# Design review: a minibinder for a Dyella OmpR family regulator

The binder covers a surface of the DNA-binding OmpR family response regulator from Dyella where a helix lies beside a proline-containing loop and the start of another helix. Leucines, phenylalanines and a methionine give this surface a nonpolar middle, bordered by charged residues. The starting design is a helical minibinder of 94 residues that meets it mainly through helices 2 and 3. All structures and binding effects here are predicted by computation, not measured in a laboratory.

Target sequence: MLVVEDRAELRDSLRFLIERHGHEVLLAASAEEGLAVLRARPDVSLLLTDIGLPGLDGWGLARQARVLRGQLPVIYMSGHAGAEWQAQGVPDSAFLAKPFAMDDLLGWMKALLGAAR

Starting binder: PSLLEELREKVRATEGQPNGRRKIDDLIFTLAFFKEKAEDDEELREFLEEMREELYRRYEEIERERPEDLDEAYYEAWKEVADKVLEEIRRRLN

Here is the predicted structure of the unmutated complex.
Amino acid sequence: MLVVEDRAELRDSLRFLIERHGHEVLLAASAEEGLAVLRARPDVSLLLTDIGLPGLDGWGLARQARVLRGQLPVIYMSGHAGAEWQAQGVPDSAFLAKPFAMDDLLGWMKALLGAAR
Amino acid sequence: PSLLEELREKVRATEGQPNGRRKIDDLIFTLAFFKEKAEDDEELREFLEEMREELYRRYEEIERERPEDLDEAYYEAWKEVADKVLEEIRRRLN
């Protein structure tokens, strides 16, 4: 899976935790880096993105990722409530308010990867 | 509520996770999140990073050594660090 998070400590913590639950994790510090990873790695099966990225934000990243990979599962994360997610989220996506429980992330990963099949 | 009060609430909430591994998972992510939110308090940022690093060490040690009761080992690691964090918050709020 690809994790896009501009804050280094959060990015490192997510990598640490997700890898220990049996998933390969690719990291990006920006939406632009995230898109480069998606182009280079066709095996990326899910995008986890922070919304509040500098420059291109997580909403824009997810839309462009879906242009590259039409059914790529997307999970948004934010330090704020998800009021905008219903209006701005790509179809069949999920939203997590930080800090979220690892079980909530793993549950959405299972649901979205299962639905993509 | 203040940043410290929010941190206290979220650290306490990790106890509600179903097992020791899930408790320590959530504590790791919680400490990282609040370190990022503690922009103007370098002493707190340093303390939270120290606690997060301790959790990483305990997690990796458990994985390497594979003690007989894994859940108890994760629970003890979580409890020791969570208690340290809650005590530090108590000191700062009073």

Each variant is made from the current lead and compared with it. Mutations are always in the binder.

## Around target Glu9 and Ser13

The first variant changes Arg52 to Gly in helix 3, where the arginine lies against target Glu9 and hydrogen-bonds to target Ser13. It is a better predicted binder and becomes the current lead. Glycine makes no lasting contact, and binder Tyr56 also loses its hydrogen bond to Ser13. These losses do not explain the gain, though the long arginine may have hindered the fit.

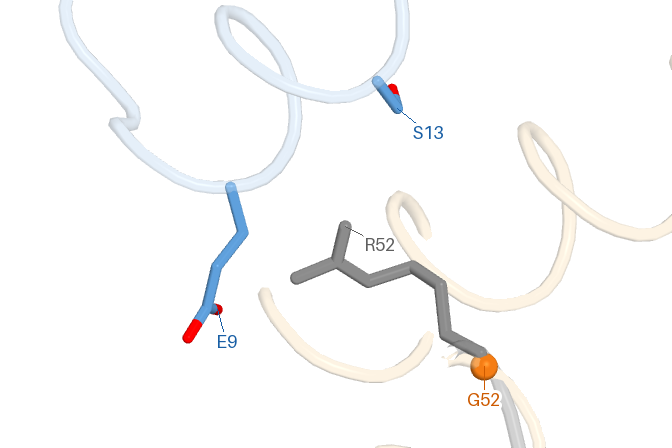
Arg52 to Gly beside target Glu9 and Ser13, with the old side chain in gray, the new residue in orange and the target in blue. Here and below, any dashes link polar atoms that lie close in one sampled model; only those that persist from model to model count as bonds in the text.

## Helix 2 across the nonpolar middle

The next variant combines Arg22 to Ser, Phe29 to Leu and Tyr56 to Phe. Arg22 forms a salt bridge with target Asp103, Phe29 touches target Leu10, Leu14, Lys98, Pro99 and Phe100, and Tyr56 meets target Phe16. The result is a better predicted binder, and all three mutations carry forward. Ser22 hydrogen-bonds to Asp103, Phe56 touches target Ser13 and Phe16, and Leu29 settles among target Leu14, Leu17, Phe100 and Met102. Leucine may fit this nonpolar cluster better than a flat ring, but its effect is not isolated.

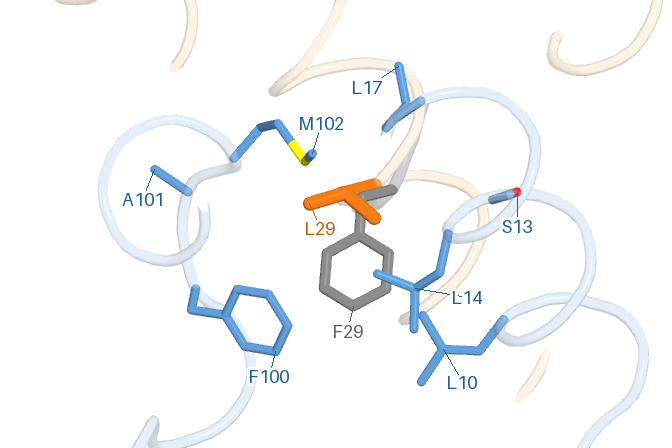
Phe29 to Leu among target Leu10, Leu14, Leu17, Phe100 and Met102.

Arg21 to His, Asp25 to Pro and Glu36 to Asp all fall in helix 2. Arg21 hydrogen-bonds to the backbone of target Arg20 and touches target His21. Asp25 hydrogen-bonds to that histidine and meets target Leu17 and Met102, while Glu36 rests against target Arg7. This is a far poorer predicted binder. Asp36 still reaches Arg7, but His21 of the binder disengages and Pro25 keeps only the nonpolar contacts. Lost hydrogen bonds and proline's strain on a helix are plausible causes.

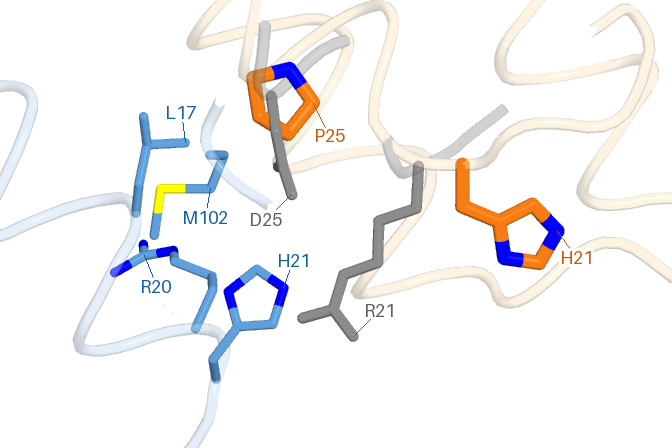
Asp25 to Pro and Arg21 to His near target Leu17, Arg20, His21 and Met102.

## The target's Pro99 loop and the neighboring helix

Lys10 to Arg alters a helix 1 residue that leans on target Pro99. Predicted binding is about the same, and the current lead stays. Arginine keeps the contact, suggesting that either long, positive side chain serves.

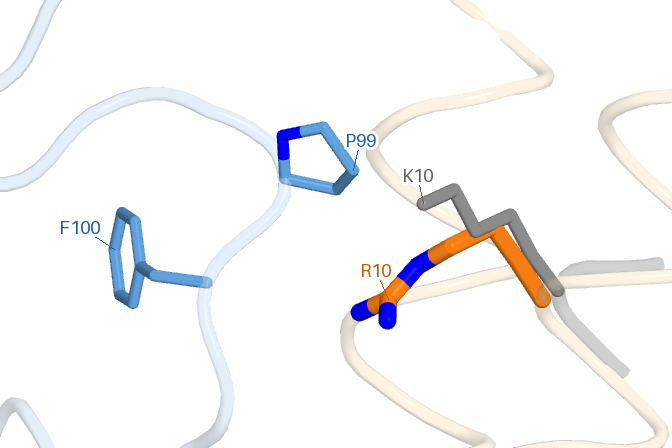
Lys10 to Arg beside target Pro99 and Phe100.

Phe33 to Tyr adds a hydroxyl to a helix 2 ring that touches target Leu10, Lys98, Pro99 and Phe100. The variant is a comparable predicted binder and is not adopted. Tyrosine retains only Lys98 and Pro99, so these may be the ring's more important partners.

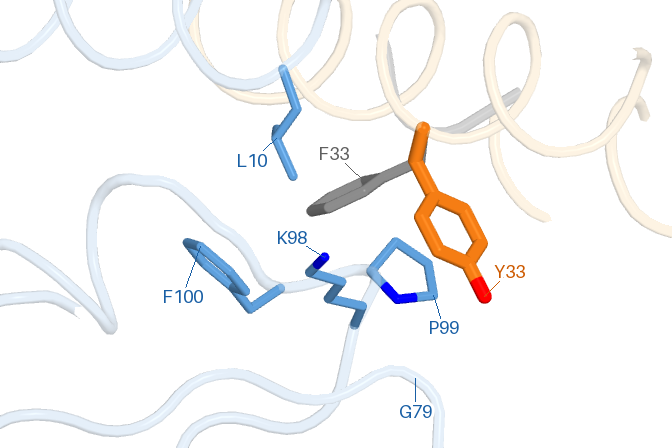
Phe33 to Tyr with target Leu10, Gly79, Lys98, Pro99 and Phe100.

Another variant joins Phe33 to Tyr with Ile28 to Ser, Ala32 to Glu and Tyr59 to Trp. Ile28 and Tyr59 both cover target Phe16 and Leu17, Tyr59 also reaches target Arg20, and Ala32 sits against target Leu10. A far poorer predicted binder results, with no reliable placement on the target. Since Tyr33 is tolerated alone, suspicion falls on the polar replacements facing nonpolar residues, or on the bulkier tryptophan.

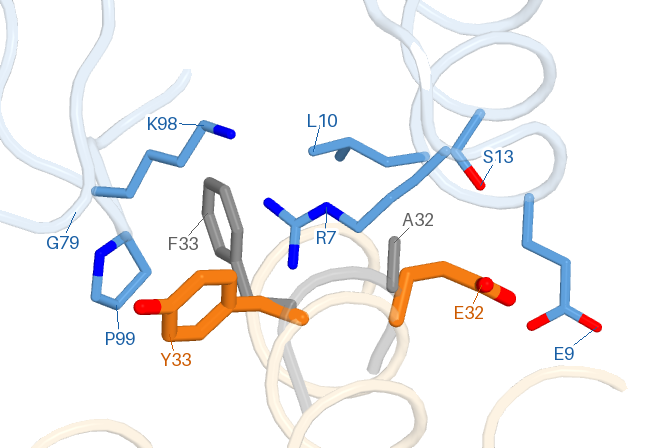
Phe33 to Tyr and Ala32 to Glu near target Glu9, Leu10, Lys98 and Pro99.

## The charged borders

Lys35 to Ala shortens a helix 2 side chain lying along target Glu9. Predicted binding hardly changes, so the current lead is kept. Alanine only grazes Glu9, and binder Glu49 now sits against that like-charged residue. The lysine appears dispensable.

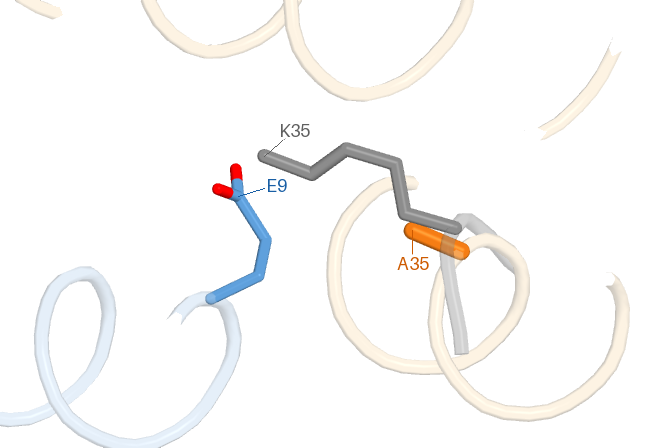
Lys35 to Ala beside target Glu9.

Lys35 to Ala is next combined with Ser22 to Thr, Glu36 to Gly and Phe56 to Glu. Ser22 hydrogen-bonds to target Asp103, Glu36 touches target Arg7, and Phe56 meets target Ser13 and Phe16. Together they give a much poorer predicted binder whose position cannot be modelled with confidence. Glycine may loosen helix 2, and Glu56 may be repelled by target Glu9, but neither is tested alone.

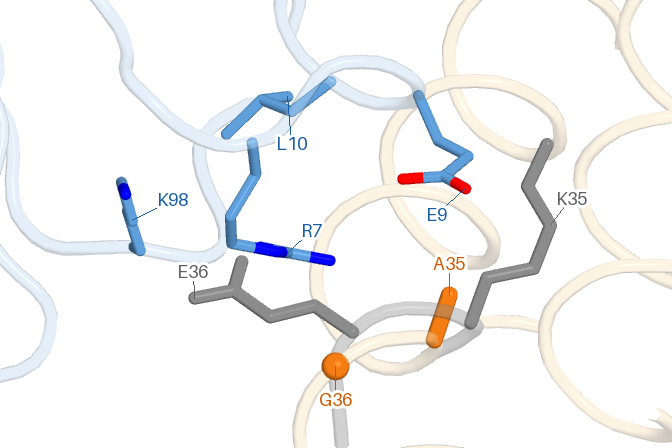
Glu36 to Gly and Lys35 to Ala near target Arg7, Glu9, Leu10 and Lys98.

The following variant carries Lys10 to Met, Gln17 to Arg, Arg21 to Val and Tyr59 to Gln. Lys10 touches target Pro99, and the loop residue Gln17 brushes target Ala101 and Asp103. Arg21 engages target Arg20 and His21, while Tyr59 covers target Phe16, Leu17 and Arg20. The variant is a far poorer predicted binder. Of the new residues, only Val21 keeps even a faint contact. Binder Arg8 and Val11 now meet Phe16, which suggests that the binder shifts when several supports go at once.

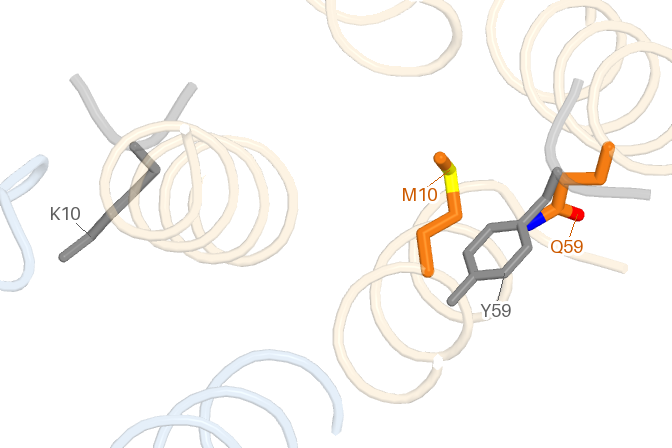
Tyr59 to Gln and Lys10 to Met, with the old binder laid onto the new pose and no target residue close enough to draw.

## Helices 2 and 3 around target Phe16

Phe56 to Arg replaces the ring resting on target Ser13 and Phe16. This is neither a better nor a poorer predicted binder, and it is set aside. Arginine keeps the Phe16 contact and forms a salt bridge with target Glu9, while binder Tyr59 loses target Leu17. The gains and losses may cancel.

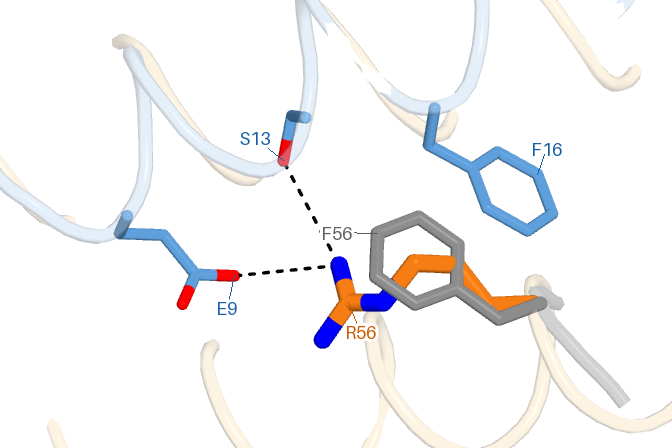
Phe56 to Arg with target Glu9, Ser13 and Phe16.

Leu29 to Val, Ala32 to Gly, Phe56 to Met and Tyr59 to Phe are made together. Leu29 occupies the nonpolar cluster, Ala32 touches target Leu10, and both rings lie against target Phe16. The combination is a far poorer predicted binder. Val29 retains only target Leu17, Gly32 makes only glancing contacts, and Phe59 loses Leu17, whereas Met56 preserves the old contacts. An underfilled center and a less stable helix 2 are likely contributors.

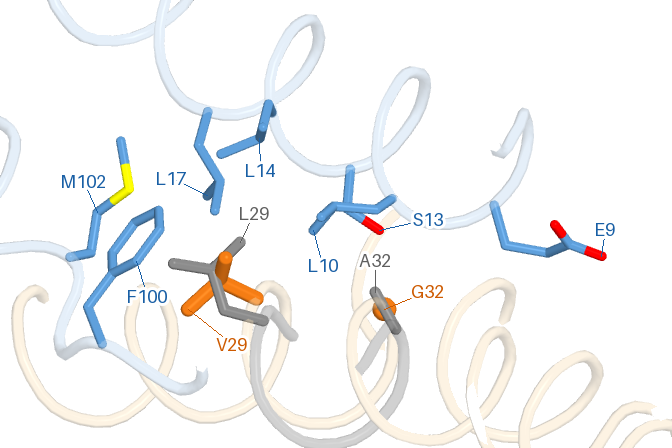
Leu29 to Val and Ala32 to Gly among target Leu10, Leu14, Leu17, Phe100 and Met102.

Phe56 to Ala removes the ring next to target Ser13 and Phe16. The variant is about as good a predicted binder as the current lead, which stays. Alanine still touches Phe16, although binder Tyr59 again loses target Leu17. Position 56 apparently needs no large side chain.

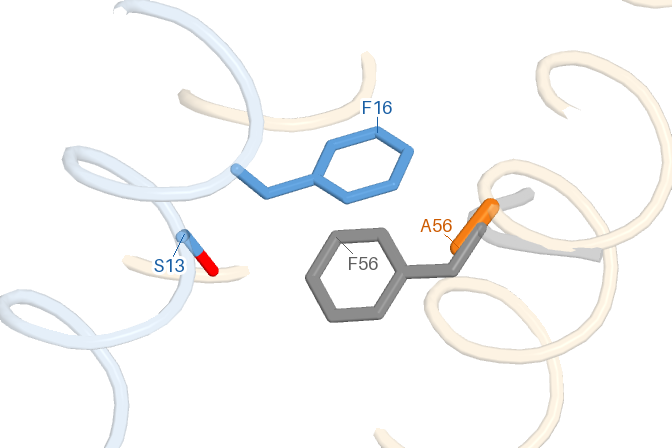
Phe56 to Ala beside target Ser13 and Phe16.

## From target Arg7 to Arg20 and His21

Pro18 to Ser, Asp25 to Tyr and Glu36 to Tyr come next. Pro18, in a loop, skims target Asp103, Asp25 hydrogen-bonds to target His21, and Glu36 touches target Arg7. They make a much poorer predicted binder. Tyr36 gains a hydrogen bond to Arg7, but Tyr25 lies against target Leu17, Arg20 and His21 without one, and binder Arg21 and Ser22 lose theirs. The large ring at 25 may displace these polar interactions.

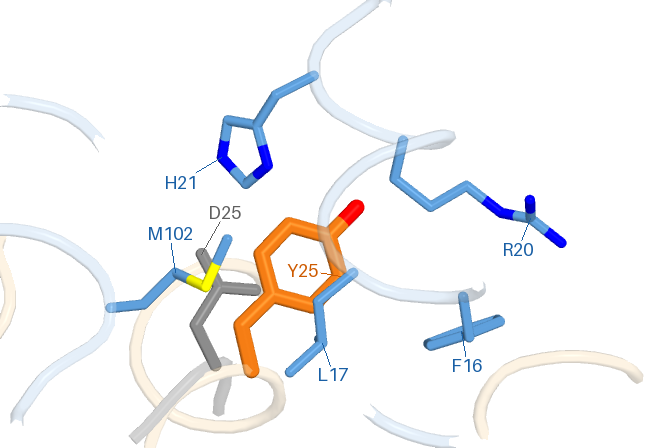
Asp25 to Tyr near target Phe16, Leu17, Arg20, His21 and Met102.

A further variant has Ile28 to Val, Phe33 to Gly, Glu39 to Lys and Glu63 to Ser. Ile28 covers target Phe16 and Leu17, and Phe33 lies on the target's Pro99 loop. Glu39 brushes target Arg7, and Glu63 forms a salt bridge with target Arg20. It is a far poorer predicted binder, with no dependable bound arrangement. Lost nonpolar bulk and the removal of acids near both arginines could each contribute.

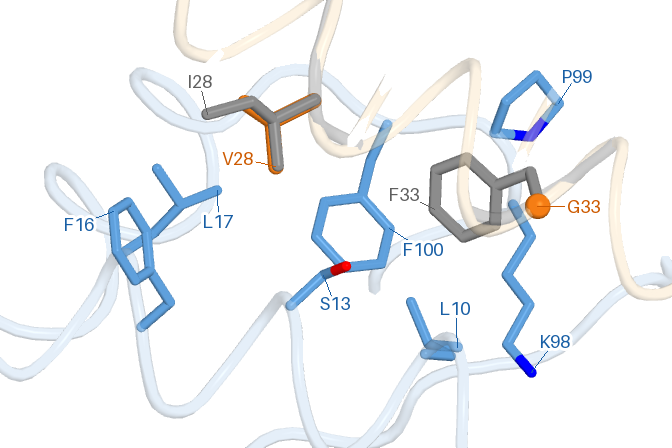
Phe33 to Gly and Ile28 to Val, laid onto the earlier design's pose, with target Leu10, Phe16, Leu17, Lys98, Pro99 and Phe100.

Phe33 to Asn, Glu39 to Arg and Glu63 to Asp revisit three of those contacts, along with Tyr59 to Phe over target Phe16, Leu17 and Arg20. The outcome is a far poorer predicted binder. Asp63 keeps the salt bridge, but Asn33 leaves the target loop, Arg39 finds no stable partner, and Phe59 holds only Phe16. Reduced packing at both ends of the site probably matters.

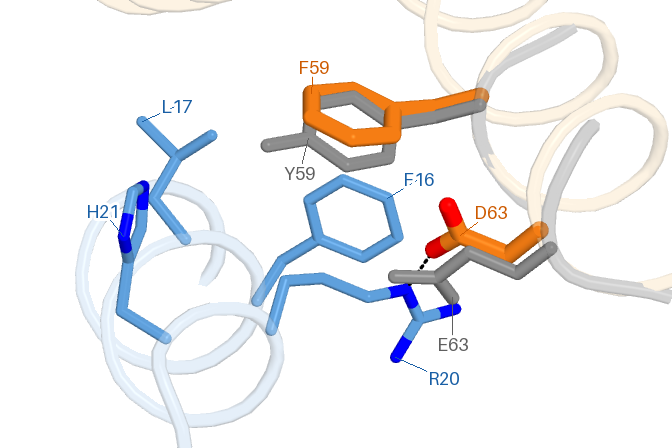
Tyr59 to Phe and Glu63 to Asp with target Phe16, Leu17, Arg20 and His21.

## The flanks of the nonpolar middle

Lys10 to Met, Gln17 to Met, Arg21 to Val and Phe56 to Trp form the next variant. The old residues touch, respectively, target Pro99, Ala101 and Asp103 (lightly), Arg20 and His21, and Ser13 and Phe16. This set yields a much poorer predicted binder. Met10 and Trp56 still reach Pro99 and Phe16, but Val21 loses the backbone hydrogen bond, and binder Ser22 loses its bond to Asp103. Every variant replacing Arg21 fares badly, which suggests a role for it, though it never changes alone.

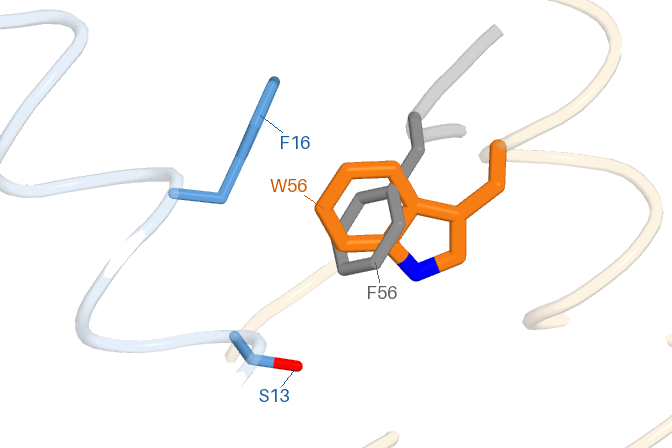
Phe56 to Trp beside target Ser13 and Phe16.

Another combination is Asn19 to Ser, Thr30 to Val, Phe33 to Tyr and Lys35 to Ala. Asn19, in a loop, and Thr30, in helix 2, have no persistent target contact. Phe33 spans target Leu10 and the Pro99 loop, and Lys35 touches target Glu9. This is a better predicted binder and becomes the current lead. Val30 now rests on Pro99, Tyr33 stays on the loop, Ala35 grazes Glu9, and Ser19 remains unengaged. Binder Asp26 regains a hydrogen bond to the backbone of target Met102, while Ser22 loses its bond to target Asp103. Because Tyr33 and Ala35 are each neutral alone, valine's nonpolar contact is a plausible source of the gain, but Ser19 or the combination could be responsible.

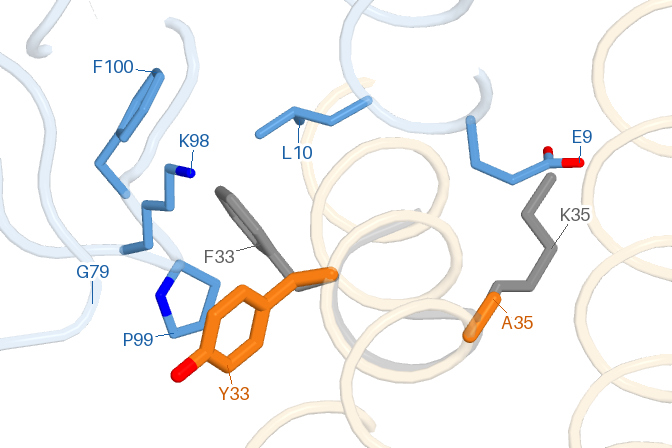
Phe33 to Tyr and Lys35 to Ala with target Glu9, Leu10, Lys98, Pro99 and Phe100.

## The whole interface

That variant is the best overall, a far better predicted binder than the start, with a confidently modelled interface. It carries Asn19 to Ser, Arg22 to Ser, Phe29 to Leu, Thr30 to Val, Phe33 to Tyr, Lys35 to Ala, Arg52 to Gly and Tyr56 to Phe.

Final binder: PSLLEELREKVRATEGQPSGRSKIDDLILVLAYFAEKAEDDEELREFLEEMGEELFRRYEEIERERPEDLDEAYYEAWKEVADKVLEEIRRRLN

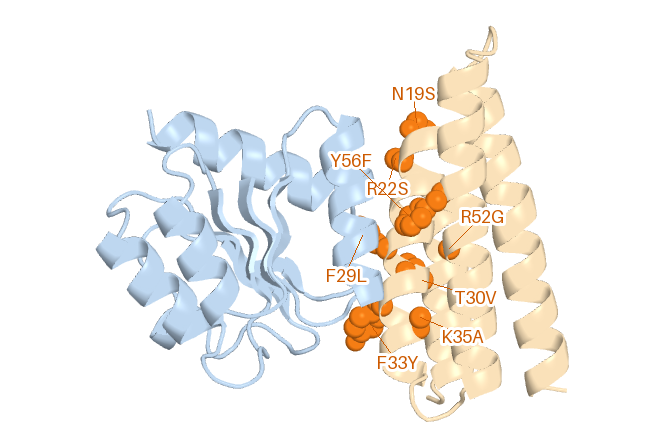
The final complex, with the target in pale blue, the binder in pale orange and side chains that differ from the start as orange spheres.

The predictions favor a nonpolar face on binder helix 2: Ile28 over target Phe16 and Leu17, Leu29 in the central cluster, a small Ala32 against target Leu10, and Val30 with Phe or Tyr at 33 on the target's Pro99 loop. Around it, they favor Arg21 and Asp25 hydrogen-bonding to target Arg20 and His21, Tyr59 over the target helix, and acidic side chains facing target Arg7 and Arg20. Glycine is preferred to arginine at 52, the only gain traced to a single mutation. Position 10 accepts Lys or Arg, 35 accepts Lys or Ala, and 56 accepts Phe, Arg or Ala.

The predictions disfavor making the central side chains smaller or polar, putting proline or glycine in helix 2, and replacing Arg21, Asp25 or Tyr59. These cautions all come from combined mutations, so they apply more firmly to the pattern than to any one residue.